# Reading a minibinder interface, one change at a time

The starting design is an 83-residue minibinder with two helices and three strands. Its target is a winged helix-turn-helix transcriptional regulator from Actinomycetes.

Target sequence: MLNETLRRLEYHGLVARTVYAESPPRVEYALTGLGRSLLGPIESFGLWAEQHGDAVLAAQAAHEERYG

Starting design: SKAEEAARIAARLRRYDAASDVPMDEAKRRNADTDLVAGFLLIGRLIAGNGRLPIDGNRVIFDPRRGIITVTPLTPEELAALQ

Folding the sequences together gives this model.
């Protein structure tokens, strides 16, 4: 899954892959300009989740108590 | 609001798929949407893990300043420590 995910990001031009012949081997995936455009949305989602995660859990608990 | 922005992003992704206006087989379209979601979640997991996580038997490190994800196989000792 990890390797598949990274190779598919490469296929879509979001990362560029380089393999270094080390022991053990090291593979680097460098974000392209297009790939870096994901960092903004990821940060925004993380901020939303940080700010509202407790409220979401509370709403779930209230729903389960009311209908569960 | 952030919820409205998230909805706009989702709508734009749907319009991207529709705007192709080329009949795409379901596997090809599903791969594109799935790849974006999987990549989003992977990078998010790496950021939440302070830029390093063991994933699928690998040490995965993300340096957001350089924009580099580094993947190295875990040693047998590291694998044993996870079990």
């Amino acid at each position: 899954m990890l390797n598949e995910t990274l190779r598919r990001l490469e296929y879509h031009g979001l990362v560029a892959r380089t393999v270094y012949a080390e022991s053990p081997p090291r593979v680097e995936y460098a974000l392209t300009g297009l790939g870096r455009s994901l960092l903004g949305p990821i940060e925004s989602f993380g901020l939303w989740a940080e700010q509202h995660g407790d409220a979401v859990l509370a709403a779930q608990a209230a729903h389960e108590e009311r209908y569960g | 609001s952030k919820a409205e922005e998230a909805a706009r992003i989702a709508a734009r992704l749907r319009r991207y798929d529709a705007a192709s206006d080329v009949p795409m087989d379901e596997a090809k379209r599903r791969n594109a949407d799935t790849d974006l979601v999987a990549g989003f979640l992977l990078i998010g997991r790496l950021i939440a893990g302070n830029g390093r996580l063991p994933i699928d038997g690998n040490r995965v490190i993300f340096d957001p300043r350089r924009g580099i994800i580094t993947v190295t196989p875990l040693t047998p000792e590291e694998l044993a420590a996870l079990q």

The binder's second helix lies against the target's helices, and its third strand pairs with a target strand through backbone hydrogen bonds to V27, Y29 and L31. Several binder side chains gather around target L2.

All structures and binding changes here are computational predictions, not experimental observations. Each variant is built on, and compared with, the current lead, which is initially the starting design.

## I68Y

Binder I68, on the third strand, rests against target E28 and A30. Carrying I68Y, the binder is probably weaker than the current lead. The tyrosine keeps only the A30 contact, and the pose shifts. A large ring may fit this strand surface less well than the compact, branched isoleucine.

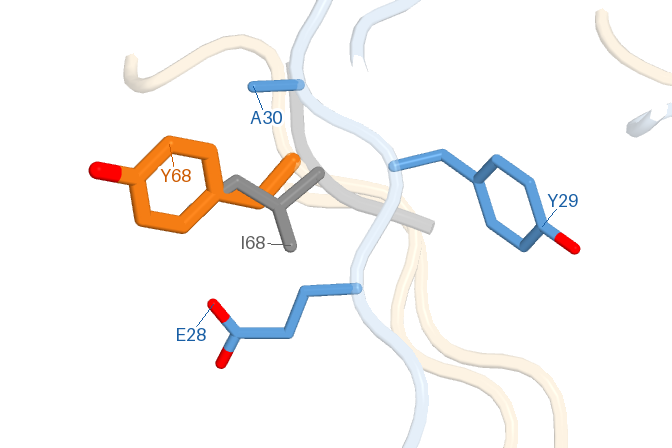
I68Y near target E28, Y29 and A30, with the old side chain gray, the new one orange and target residues blue. The close-ups each come from a single predicted structure, whose polar contacts are dashed; a bond that most other predictions lack is treated as absent in the text.

## L42V

Binder L42, in the second helix, nestles against target L2, T5 and L6. As far as predicted binding goes, L42V is detrimental. Valine only grazes L2 and T5. Binder N58 and V60 also lose L2, although D56 picks up target M1. The shorter side chain seems unable to fill the site.

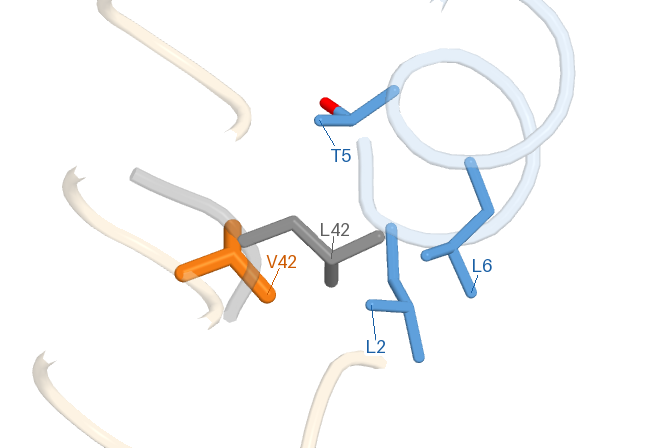
L42V with target L2, T5 and L6.

## D35K and T70L

Binder D35, in the second helix, forms a salt bridge with target R8 and a hydrogen bond with H12. Binder T70, on the third strand, lies against target R26. Following D35K and T70L, the complex shows severely impaired binding in the model, and no reliable pose emerges. Placing a positive lysine beside R8 is a plausible cause, but the two changes cannot be separated.

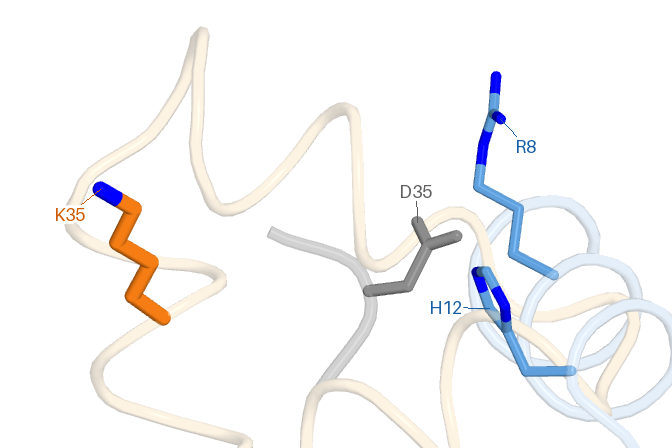
D35K, overlaid on the earlier design's pose, with target R8 and H12.

## N58A

Binder N58, on the second strand, touches target L2. Consider N58A, which is predicted to worsen binding. Alanine hardly reaches L2. Even a polar side chain can supply useful packing surface, and trimming this one probably leaves the leucine less well covered.

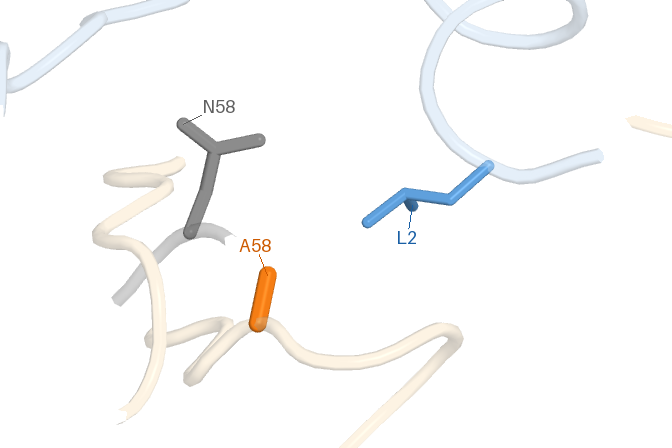
N58A beside target L2.

## D35E

This change keeps the negative charge with which binder D35 faces target R8 and H12, but adds a carbon. The likely effect of D35E is that binding gets weaker. Glutamate retains the hydrogen bond to H12 but loses the salt bridge to R8, and binder F40 loses target F45. The site appears to need the charge at aspartate's shorter reach.

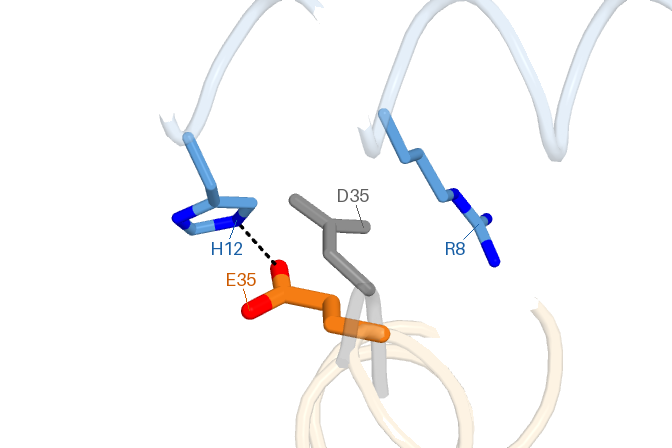
D35E with target R8 and H12.

## V71Y

Binder V71, on the third strand, makes a backbone hydrogen bond with target V27 and leans its side chain on Y29. With V71Y, the binder is expected to bind far more weakly than the current lead. The model cannot place it with confidence. Tyrosine may be too bulky to let the paired strands stay together.

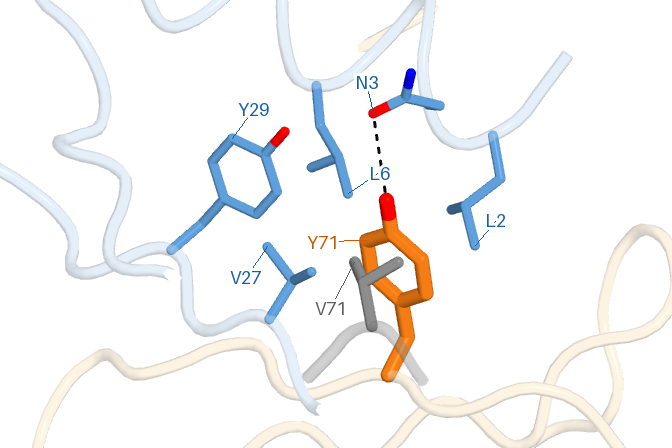
V71Y among target L2, N3, L6, V27 and Y29.

## F40Y and I68A

Binder F40, in the second helix, sits against target P41, I42 and F45, while I68 covers target E28 and A30. Carrying F40Y and I68A, the binder is probably weaker than the current lead. Y40 keeps I42 but trades P41 and F45 for L38, and A68 touches only E28. A new salt bridge from binder R66 to target E28 apparently does not compensate. A hydroxyl in a nonpolar patch or lost packing on the strand could each be responsible.

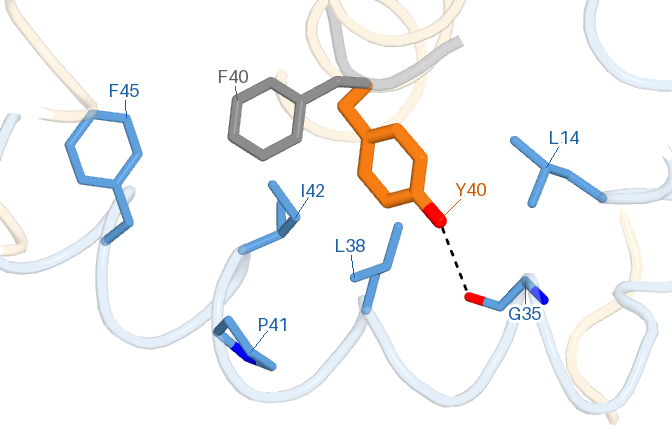
F40Y with target L14, G35, L38, P41, I42 and F45.

## I9M and F62L

Binder I9, in the first helix, brushes target P41, and F62, on the second strand, contacts target L31 and L39. As far as computed binding goes, I9M with F62L is about neutral, and the pair is not kept. Neither new residue holds a steady target contact. The original contacts may therefore contribute little, although opposing effects could cancel.

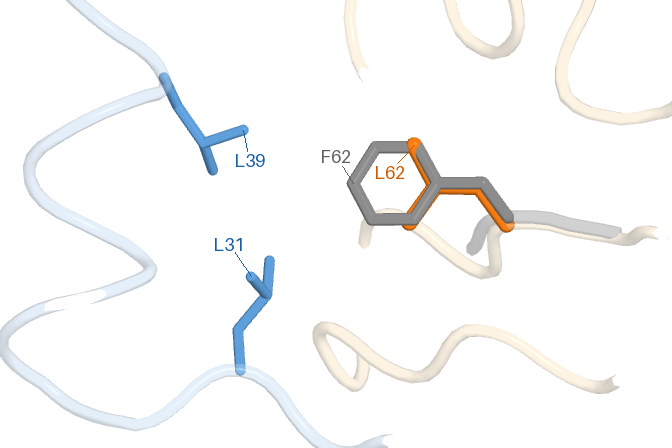
F62L with target L31 and L39.

## I55N

Binder I55, on the first strand, is another neighbor of target L2. Following I55N, the modelled complex shows impaired binding. Asparagine makes no lasting contact, and binder N58 loses L2 as well. Replacing a hydrocarbon side chain with a polar amide probably loosens the cluster around that leucine.

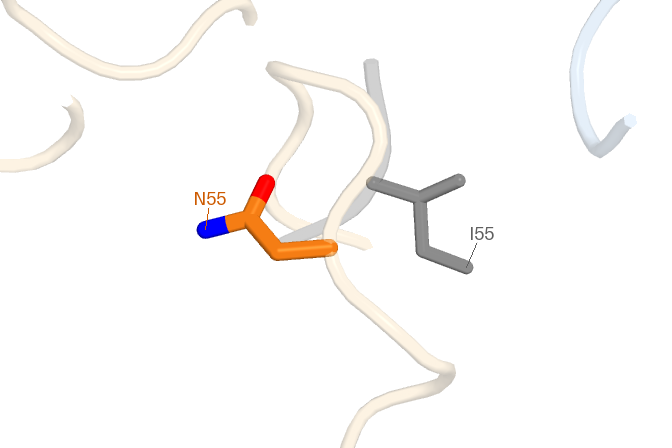
I55N, with the old binder overlaid on the new pose and no target residue close enough to draw.

## R65T

Binder R65 sits in a loop and only skims target R36. Consider R65T, which is expected to leave binding essentially alone and is not adopted. Threonine skims R36 too. Removing a positive charge near an arginine might seem helpful, but so marginal a contact probably offers little to gain.

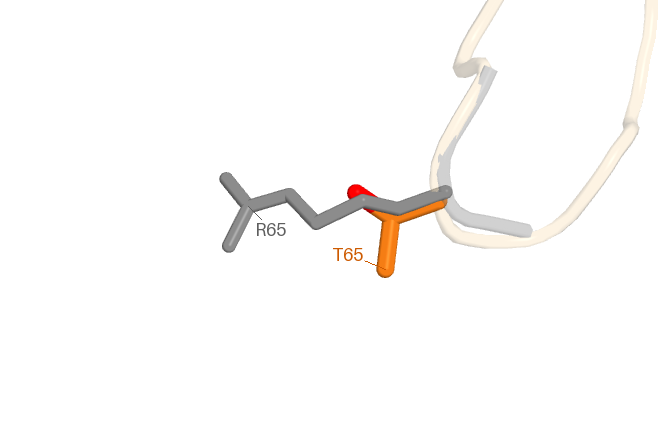
R65T, with no target residue close enough to draw.

## A3S

Binder A3, near the start of the first helix, has no steady contact with the target. The likely effect of A3S is that binding gets stronger, and this variant becomes the current lead. Serine has no steady contact either, so the contacts do not explain the gain.

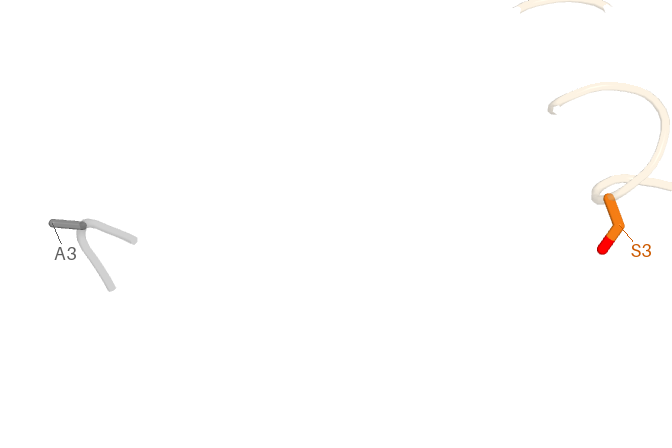
A3S, with the old binder overlaid on the new pose and no target residue close enough to draw.

## R29K

Binder R29, also in the first helix, holds no lasting target contact. With R29K, the binder is predicted to bind about as strongly as the current lead, which stays unchanged. Lysine preserves the charge and likewise stays clear of the target, consistent with a neutral swap.

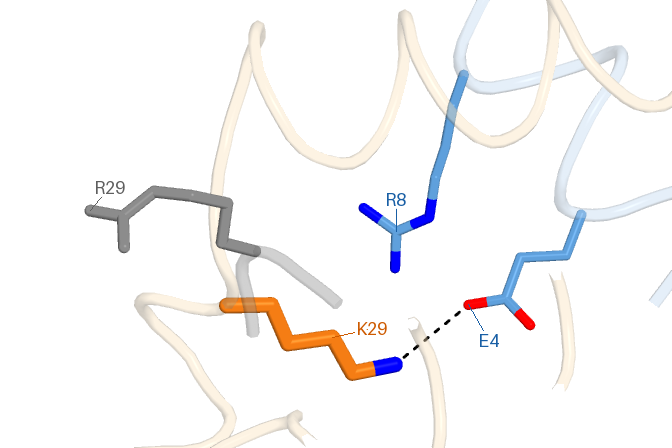
R29K, with the old binder overlaid on the new pose, and target E4 and R8.

## P64V and I69Y

Binder P64, in a loop, grazes target R36, and I69, on the third strand, shares a backbone hydrogen bond with target Y29. Carrying P64V and I69Y, the binder is probably far weaker than the current lead. No dependable pose is found. Tyrosine could crowd the strand pairing, or valine could alter the loop leading into it, and this variant cannot tell us which.

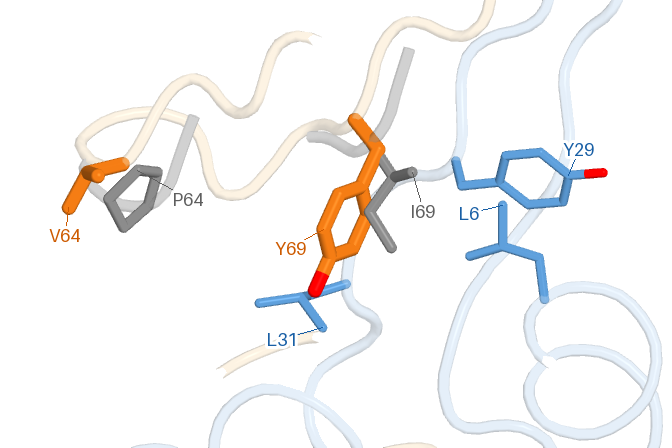
I69Y and P64V with target L6, Y29 and L31.

## G39V and F40V

In the second helix, binder G39 lightly touches target T5 and L9, while F40 covers target P41, I42 and F45. As far as predicted binding goes, G39V with F40V is strongly detrimental. V39 now presses on L9, and V40 retains only F45. Added bulk at the glycine, loss of the ring and valine's modest helix propensity may all contribute.

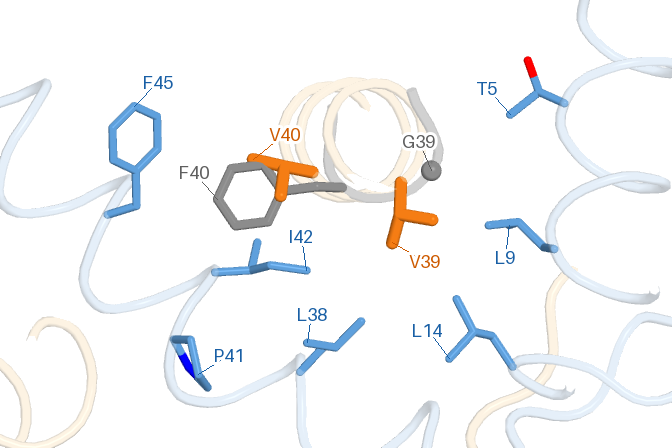
F40V and G39V with target T5, L9, L14, L38, P41, I42 and F45.

## I43F and I68L

Binder I43, in the second helix, meets target I42, and binder I68 spans target E28 and A30. Following I43F and I68L, the modelled complex shows greatly impaired binding. F43 reaches L9 as well as I42, and binder I69 gains packing against target Y29, but L68 loses E28. The ring may overfill the space between helices, or leucine may suit the strand poorly. Neither change is tested alone.

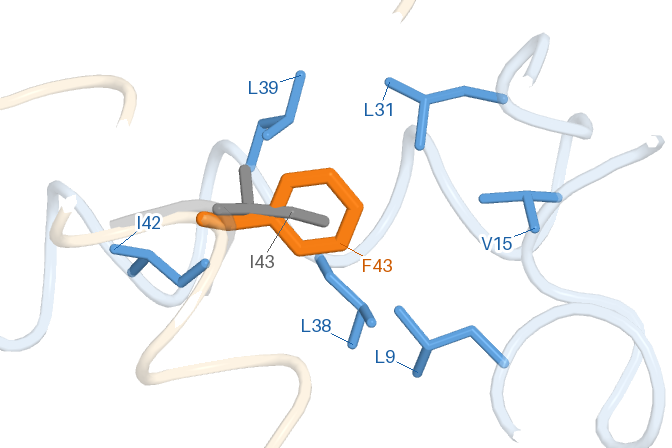
I43F with target L9, V15, L31, L38, L39 and I42.

## L42M

Here binder L42, which contacts target L2, T5 and L6, becomes a longer, unbranched residue. Consider L42M, which is predicted to worsen binding sharply. Methionine keeps T5 and L6 but loses L2. Since valine also gave up firm contact with L2, the site seems to need leucine's particular shape as well as its hydrophobicity.

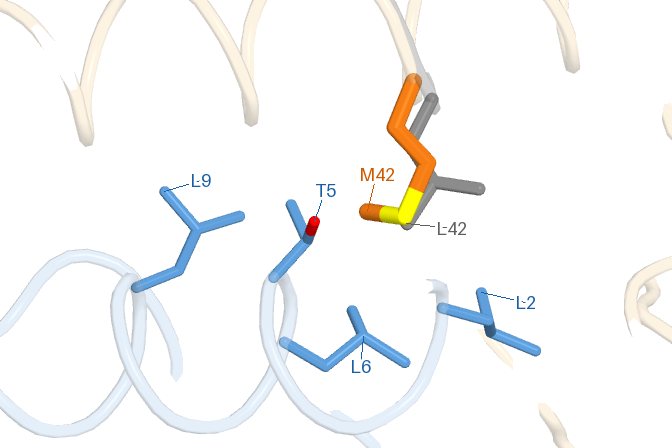
L42M with target L2, T5, L6 and L9.

## R29K and P64E

Binder R29 has no steady target contact, and loop residue P64 just reaches target R36. The likely effect of R29K with P64E is that binding gets stronger, and both changes join A3S in the current lead. K29 still makes no steady contact, while E64 lies near target E43, a like charge. Because R29K alone was about neutral, the gain probably comes from P64E or from the combination. The contacts do not account for it.

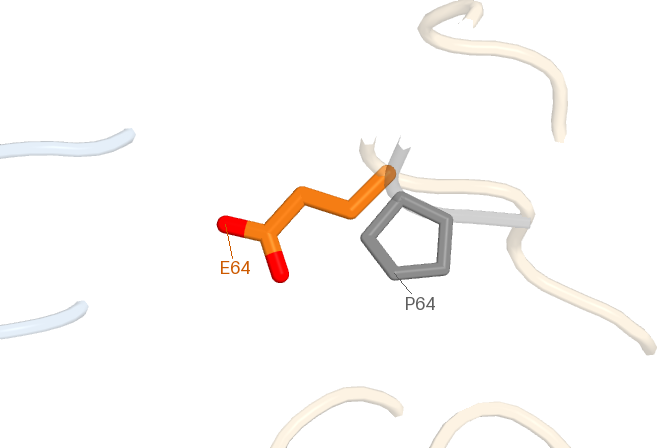
P64E, with no target residue close enough to draw.

## P23L

Binder P23 lies in the first helix without a steady target contact. With P23L, the binder is expected to bind far more strongly than the current lead, and the change is carried forward. Leucine settles against target F45. Binder V22 gains target V56, binder D33 gains a hydrogen bond to target H12, and binder R30 no longer sits close to the like-charged target R8. Meanwhile, binder V60 and F62 lose target L2 and L39, respectively.

Proline lacks the backbone NH that a helix uses for hydrogen bonding. Leucine may therefore help twice, by steadying the helix and by offering a nonpolar partner to F45.

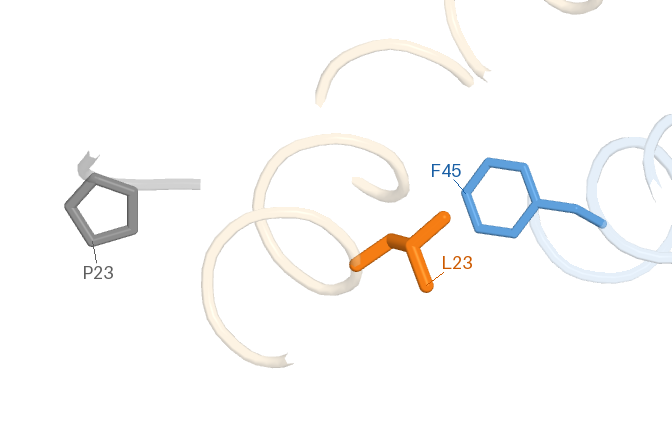
P23L, with the old binder overlaid on the new pose, beside target F45.

## A19L

Binder A19, a turn earlier in the same helix, fits against target F45, W48 and A49. Carrying A19L, the binder is probably weaker than the current lead. Leucine keeps those neighbors and adds V56, binder Y16 gains target G46, and binder F62 regains target L39. Binder V22, however, loses V56. The larger side chain may disturb a close fit between helices despite the extra contacts.

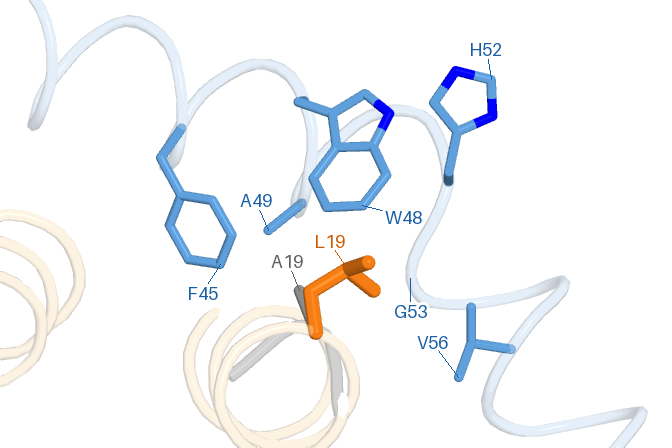
A19L with target F45, W48, A49, H52, G53 and V56.

## What this target wants from a binder

The best design combines A3S, P23L, R29K and P64E. Its interface is modelled with confidence, and it is predicted to bind far better than the starting design.

Final design: SKSEEAARIAARLRRYDAASDVLMDEAKKRNADTDLVAGFLLIGRLIAGNGRLPIDGNRVIFDERRGIITVTPLTPEELAALQ

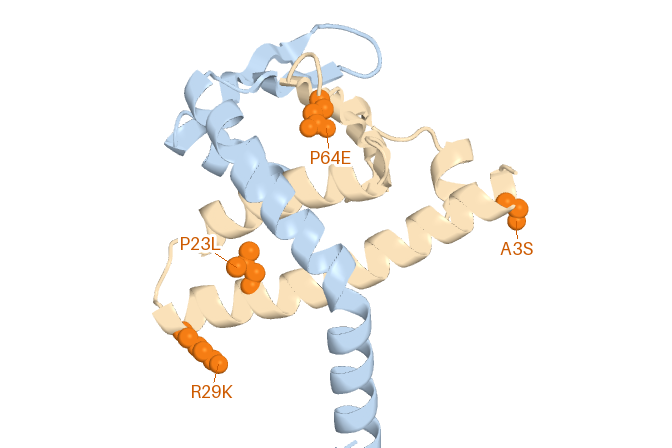
The final complex, with the target pale blue, the binder pale orange and side chains that differ from the start as orange spheres.

The predictions favor a closely fitted, largely nonpolar cover for the target's helices. Around target L2, that means leucine at binder position 42, a hydrophobic residue such as isoleucine at 55, and more reach than alanine offers at 58. Around target F45, they favor leucine at 23 beside a small alanine at 19. Binder G39, F40 and I43 are best retained, although the evidence comes only from paired changes.

Among polar contacts, the predictions favor aspartate at binder position 35, paired with target R8. Binder R15 also forms salt bridges with target E50 and D54 in the final model, but no variant tests their value.

Along the target's strand, the predictions favor intact backbone pairing and compact, branched side chains, as at binder I68, I69 and V71. They argue against tyrosines on this strand, against proline at 23, and against enlarging a side chain that already fits simply to add contacts.